Changes to a nanobody against a Corynebacterium helix-turn-helix protein

Target, a helix-turn-helix domain-containing protein from Corynebacterium: MTDLLTEEELAQELRRSRRTVQRWRLQGKELPCHMKVGNSIFYRRDDVDTWFDEQVKKFREIKYAD

Starting nanobody (numbered sequentially, not by an antibody scheme): QVQLVESGGGLVQPGRSLRLSCAASGYDADFLIMAWYRQAPGKQRELVASILLDILTNYADSVKGRFTISRDNGKNTVYLQMNSLKPEDTAVYYCNVPEDNYWGQGTQVTVSS

Co-folded model of the target and the binder:
Amino acid sequence: MTDLLTEEELAQELRRSRRTVQRWRLQGKELPCHMKVGNSIFYRRDDVDTWFDEQVKKFREIKYAD
Amino acid sequence: QVQLVESGGGLVQPGRSLRLSCAASGYDADFLIMAWYRQAPGKQRELVASILLDILTNYADSVKGRFTISRDNGKNTVYLQMNSLKPEDTAVYYCNVPEDNYWGQGTQVTVSS
Repeated sequence: MTDLLTEEELAQELRRSRRTVQRWRLQGKELPCHMKVGNSIFYRRDDVDTWFDEQVKKFREIKYAD
Repeated sequence: QVQLVESGGGLVQPGRSLRLSCAASGYDADFLIMAWYRQAPGKQRELVASILLDILTNYADSVKGRFTISRDNGKNTVYLQMNSLKPEDTAVYYCNVPEDNYWGQGTQVTVSS
């Protein structure tokens, strides 16, 4: 089973504009793995979920500098 | 290139409120995680609050229930609403982007009788 998201759909989940997500991708920022099919960009649901869990983990690791 | 600029600091009496703003300037100034730190004289910089996107927040125990971090979706601005201020909240408050280690110049908050 393949659940695919467009870049617009990913942006909606992040509460960001598509332009922001596109810009992050072009800058090489850490995003979910994507697939390029022709000129279109897609993200697998599983990759998005794994990526988000990793961001939450990093977020919780931002702690007090000693 | 990104520049973080804090504003909204000042001198206030105990029990009063301030709202700090941090504006990220630059074309690519929309970050996943933004944070507020503070540093009192002679002390280490400490995390005050952090926010992932506009979804998850975290707070230092000393400020829970009094401070609220929030974010202006799509405007690259993060806020710190500081209520019920105490003298021990006196510090320079810094905006920070942990992912890229960007820091602002700081804004002074002084809570004094």

The structures and outcomes below were computed with a model, and remain predictions untested by experiment.

1. Changing phenylalanine 31 to tyrosine and leucine 32 to tyrosine, both in the nanobody's CDR1, was predicted to boost binding. Leu32 had rested against the target's Trp24 and Trp51. Tyr32 kept both contacts, reached Lys29 and Gln55, and hydrogen-bonded to the Glu30 backbone, while Tyr31 only grazed Lys29. A ring with a polar tip plausibly suited this mix of aromatic and polar groups, though the changes were not tested separately here. This variant became the parent.

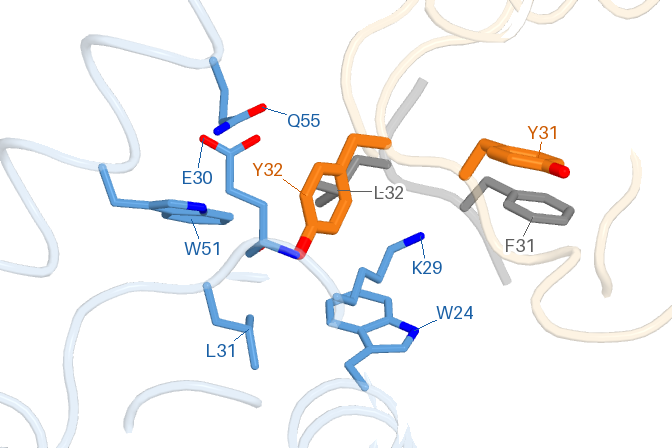
Phenylalanine 31 and leucine 32 to tyrosine near the target's Trp24, Lys29, Glu30 and Trp51, with old side chains gray, new ones orange and target residues blue. Throughout, dashed lines are the polar contacts of just the one model drawn; only those that persist from model to model count as bonds in the text.

2. With serine 50 to threonine and aspartate 54 to alanine in CDR2, the variant was predicted to bind worse than the parent. Thr50 still touched the target's Phe59 and added contacts with Ile62 and Tyr64. Ala54 kept a backbone hydrogen bond to the target's Arg15, but lost the packing there and the salt bridge to Arg16. Removing a negative charge beside two arginines may have outweighed the gains.

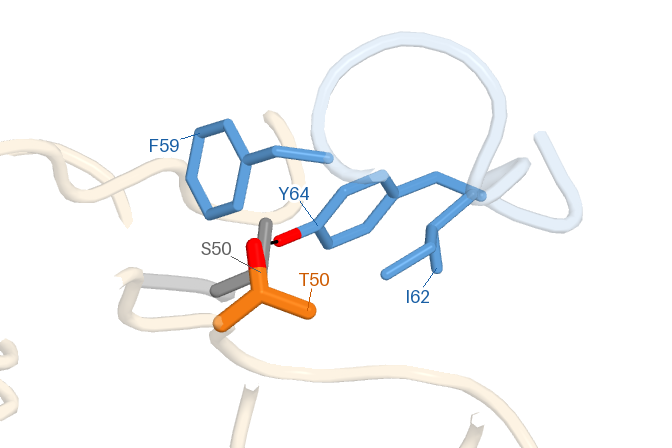
Serine 50 to threonine, with the target's Phe59, Ile62 and Tyr64.

3. Aspartate 30 to asparagine in CDR1, together with serine 50 to tyrosine, was predicted to diminish binding sharply. In the parent, Asp30 contacted the target's Trp24 and Lys29, and Ser50 lay against Phe59. The variant could not be placed reliably on the target, so there were no new contacts to compare. Lost charge near a basic surface or crowding at Phe59 could have been responsible.

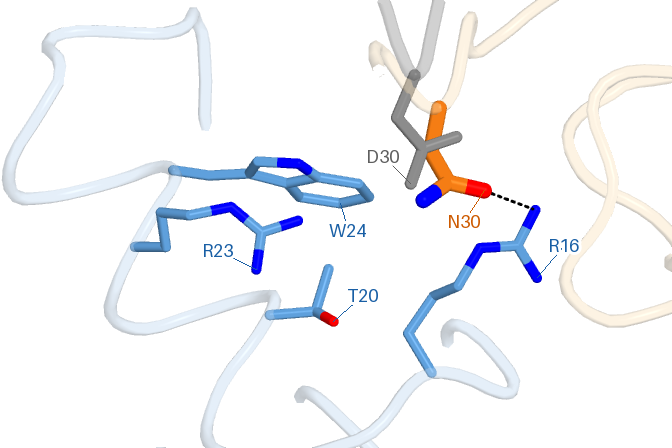
Aspartate 30 to asparagine, with the target's Arg16, Thr20, Arg23 and Trp24.

4. Swapping leucine 56 to phenylalanine in CDR2 gave a variant predicted to bind worse. The ring kept leucine's contacts with the target's Val56 and Phe59 and reached Phe52, but the nanobody's Leu52 lost its own contact with Phe52. The extra bulk may simply have competed with a useful neighbor.

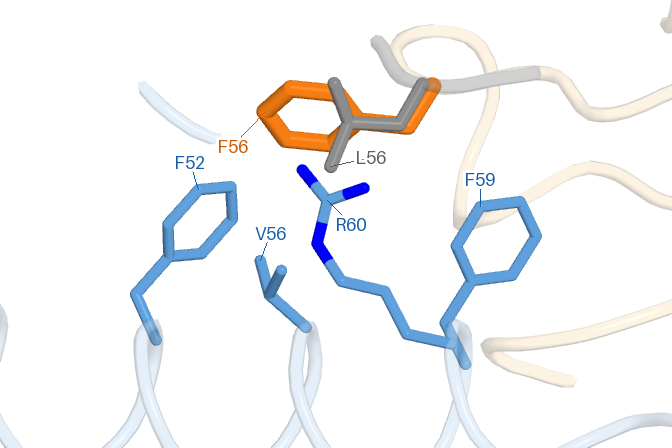
Leucine 56 to phenylalanine, with the target's Phe52, Val56 and Phe59.

5. Leucine 56 to isoleucine left predicted binding about the same. Ile56 also added the target's Phe52 to Val56 and Phe59, this time without costing Leu52 its contact. Reshaping a hydrophobic side chain of the same size apparently offered little, and the parent was retained.

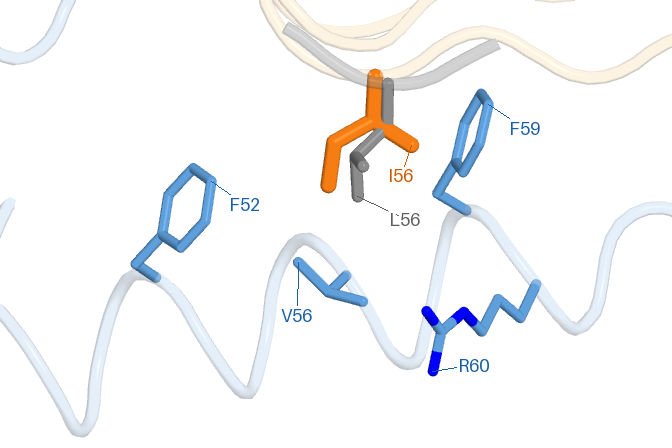
Leucine 56 to isoleucine, with the target's Phe52, Val56 and Phe59.

6. Pairing tyrosine 27 to asparagine in CDR1 with leucine 53 to glycine in CDR2 was predicted to diminish binding. Tyr27 had packed against the target's Gln27, which Asn27 only brushed, and Gly53 gave up leucine's contact with the target's Leu14. The nanobody's Tyr32 also lost its hold on Lys29 and Glu30. Glycine removes hydrophobic surface and loosens a loop, which may explain the result, but either change could have contributed.

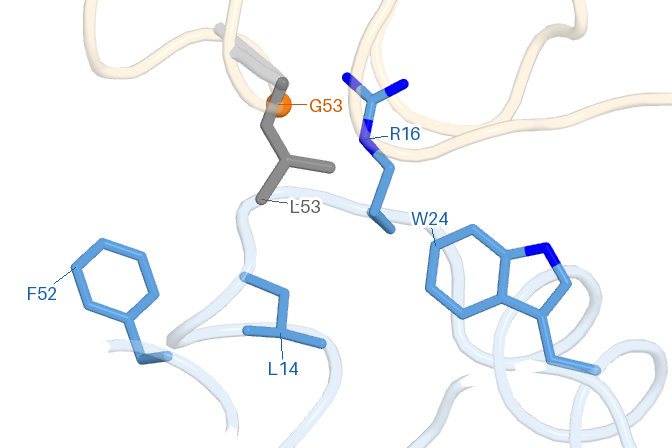
Leucine 53 to glycine, with the target's Leu14, Arg16, Trp24 and Phe52.

7. The variant carrying isoleucine 55 to leucine and asparagine 58 to arginine, both in CDR2, was predicted to bind better. Ile55 had touched only the target's Phe52, whereas Leu55 also reached Leu14 and Arg15. Arg58 kept asparagine's contact with the target's Phe59, packed against Tyr64, and hydrogen-bonded to Tyr64 and the Arg60 backbone. Arginine's length lets it lie along a ring while donating hydrogen bonds farther away. Either change may have helped, and both went into the new parent.

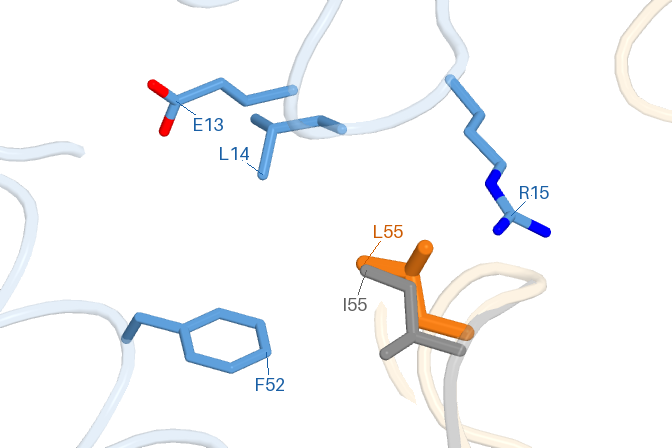
Isoleucine 55 to leucine, with the target's Leu14, Arg15 and Phe52.

8. Changing leucine 56 to threonine was predicted to boost binding. Thr56 gave up leucine's packing against the target's Val56 and Phe59, and only skimmed Arg15 and Phe59. Meanwhile, the nanobody's Asp30 gained a backbone hydrogen bond to the target's Arg16, and Tyr31 settled against Trp24 and Lys29, as Tyr32 lost its contacts with Trp24 and Glu30. Taken with the phenylalanine and isoleucine variants, this suggested that less bulk at 56 let the loops seat more favorably. The variant became the parent.

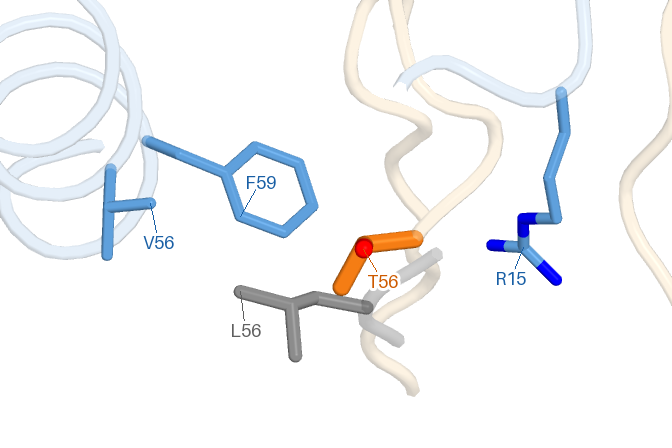
Leucine 56 to threonine, with the target's Arg15, Val56 and Phe59.

9. After glutamate 99 to aspartate in CDR3, the nanobody was predicted to bind much worse. Glu99 had formed a salt bridge with the target's Lys58, while Asp99 made only glancing contact with Lys58 and Gln55. The charge was the same, but a side chain one carbon shorter probably could not span the gap.

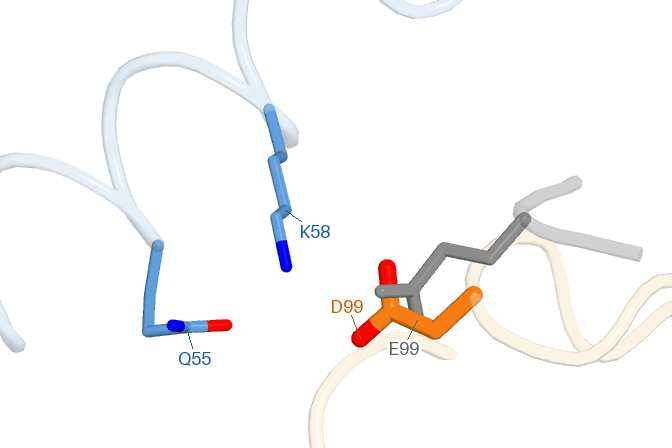
Glutamate 99 to aspartate, with the target's Gln55 and Lys58.

10. Aspartate 54 to glutamine was predicted to diminish binding greatly. In this parent, Asp54 sat against the target's Leu14 and Phe52 and made a backbone hydrogen bond to Arg15. Gln54 traded these for packing on Arg15 and a hydrogen bond to Arg16, and the nanobody's Tyr31 came away from Trp24 and Lys29. The longer, neutral side chain seemed a poor fit for the spot aspartate had occupied.

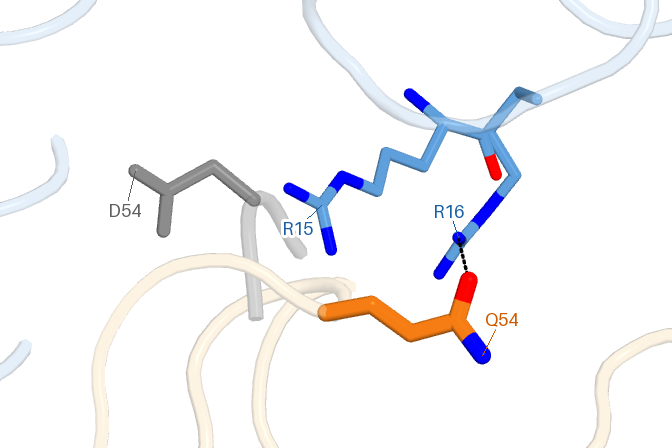
Aspartate 54 to glutamine, with the target's Arg15 and Arg16 and the old binder laid onto the new pose.

11. Reverting tyrosine 31 to phenylalanine produced a variant predicted to bind far worse. Tyr31 had packed against the target's Trp24 and Lys29 and hydrogen-bonded to the Glu30 backbone. With Phe31, the model found no dependable binding arrangement. Since only a hydroxyl was removed, that hydrogen bond had probably become an important anchor in this parent.

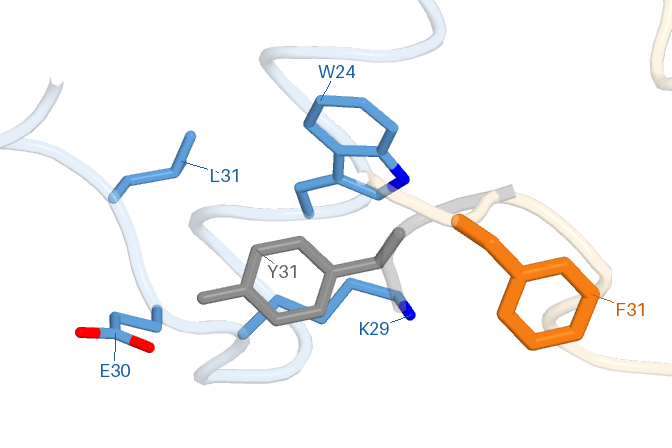
Tyrosine 31 to phenylalanine, with the target's Trp24, Lys29 and Glu30.

12. Tyrosine 31 to threonine, combined with isoleucine 51 to arginine in CDR2, was predicted to diminish binding severely. Thr31 lost the bond to the target's Glu30 and only brushed Arg16, Trp24 and Lys29. Position 51 hardly met the target's Phe59 before or after. Threonine's hydroxyl probably lacked tyrosine's reach, although Arg51 may also have disturbed the loop.

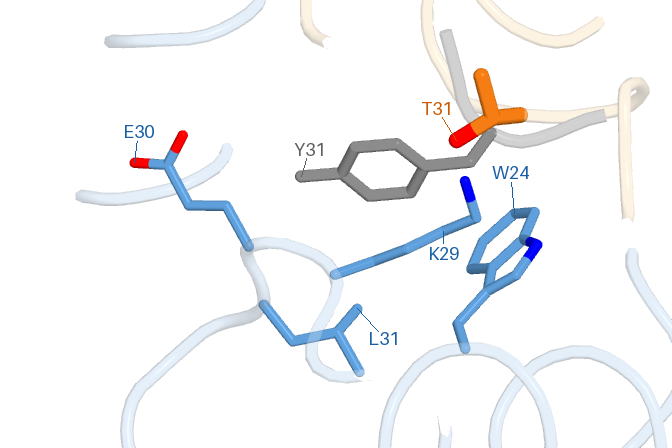
Tyrosine 31 to threonine, with the target's Trp24, Lys29 and Glu30.

13. With tyrosine 27 changed to isoleucine, the variant was predicted to bind better. Neither side chain made lasting contact with the target, so direct contacts did not explain this. Nearby, the nanobody's Asp28 gained packing against the target's Gln27, and Asp30 against Arg16, hinting at an indirect effect on the shape of CDR1. This variant was carried forward as the parent.

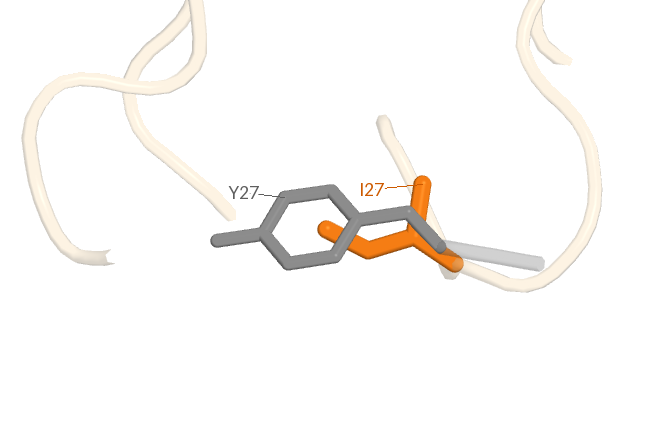
Tyrosine 27 to isoleucine, with no target residue close enough to be drawn.

14. Isoleucine 33 to valine in CDR1 plus aspartate 54 to glutamate was predicted to bind worse. Ile33 had spanned the target's Lys58, Phe59 and Ile62, but the shorter valine reached only Phe59. Glu54 gave up aspartate's contacts with the target's Leu14, Phe52 and Arg15. It formed a salt bridge with Arg16, but the nanobody's Asp30 lost its own bridge to that arginine. Both changes plausibly hurt the fit despite conserving the chemistry.

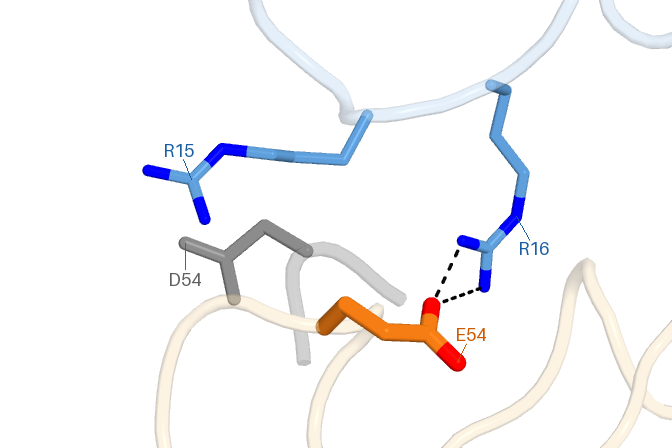
Aspartate 54 to glutamate, with the target's Arg15 and Arg16 and the old binder laid onto the new pose.

15. Two CDR2 changes, isoleucine 51 to valine and tyrosine 59 to methionine, were predicted to diminish binding drastically. The old side chains had only grazed the target's Phe59 and Tyr64, respectively, and the new ones made no consistent contact. Yet the nanobody shifted on the target, pulling its Asp28 off Gln27 and its Tyr32 off Lys29. Such slight direct losses did not account for the outcome, so one or both residues may have supported the nanobody's own structure.

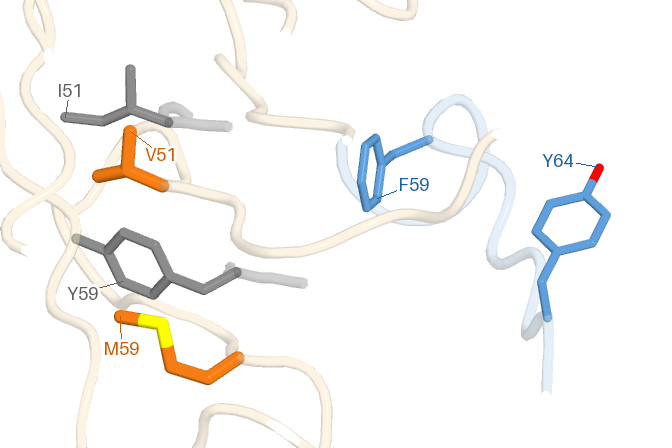
Isoleucine 51 to valine and tyrosine 59 to methionine, with the target's Phe59 and Tyr64.

16. Combining tyrosine 31 to methionine with isoleucine 51 to valine gave a variant predicted to bind much worse. Met31 still packed against the target's Trp24 and Lys29 and made a backbone hydrogen bond to Lys29, but the bond to Glu30 was gone. Val51 again lost the faint contact with the target's Phe59, and the nanobody again shifted. The missing hydroxyl and the shared Val51 were both plausible causes.

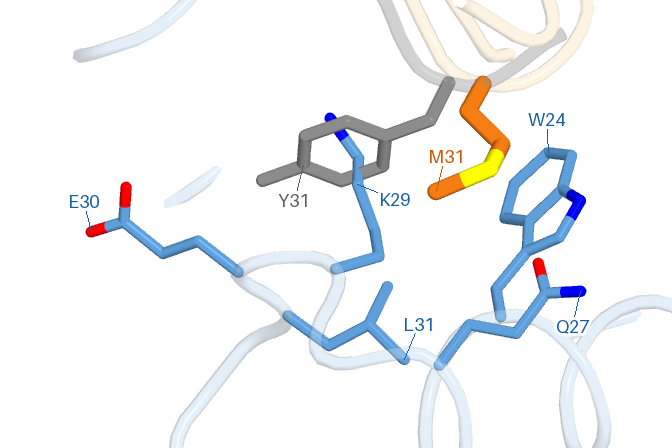
Tyrosine 31 to methionine, with the target's Trp24, Lys29 and Glu30.

The best design was variant 13, which carried Ile27, Tyr31, Tyr32, Leu55, Thr56 and Arg58. It was predicted to bind far better than the starting nanobody, with a confidently modelled interface.

Final sequence: QVQLVESGGGLVQPGRSLRLSCAASGIDADYYIMAWYRQAPGKQRELVASILLDLTTRYADSVKGRFTISRDNGKNTVYLQMNSLKPEDTAVYYCNVPEDNYWGQGTQVTVSS

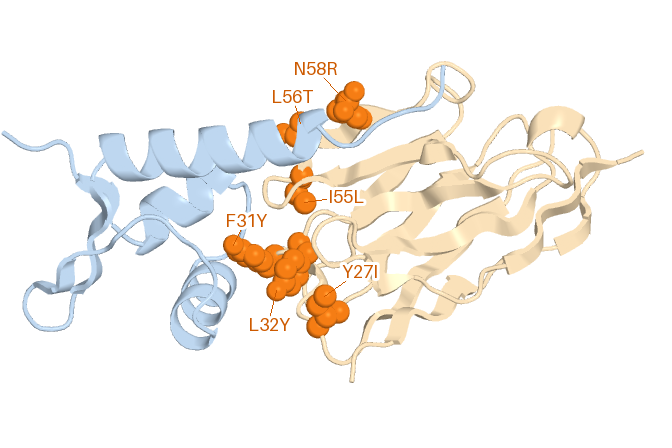
The whole final complex, with the target pale blue, the nanobody pale orange and side chains that differ from the start as orange spheres.

The predictions favored a nanobody that matched the target's basic residues with well-placed acids: Asp28 and Asp30 for the target's Arg23 and Arg16, and the full length of Glu99 for its Lys58. They also favored tyrosine at 31, with its ring against the target's Trp24 and Lys29 and a hydrogen bond to the Glu30 backbone, and Tyr32 alongside it on Lys29.

Hydrophobic packing in the model came largely from the nanobody's Ile33 on the target's Phe59 and Ile62, Leu52 on Phe52, Val56 and Phe59, and Leu53 on Leu14, Trp24 and Trp51. A compact aspartate at 54 and leucine at 55 met the target's loop around Arg15, while the nanobody's long Arg58 reached the backbone of Phe59 and Arg60. Small threonine was preferred at 56, and isoleucine over tyrosine at 27.

The predictions argued against a bulky ring at 56, shortening Glu99, and replacing Tyr31 or Asp54. Changes to Ser50 or Ile51 also fared poorly, although these were only tried alongside other changes.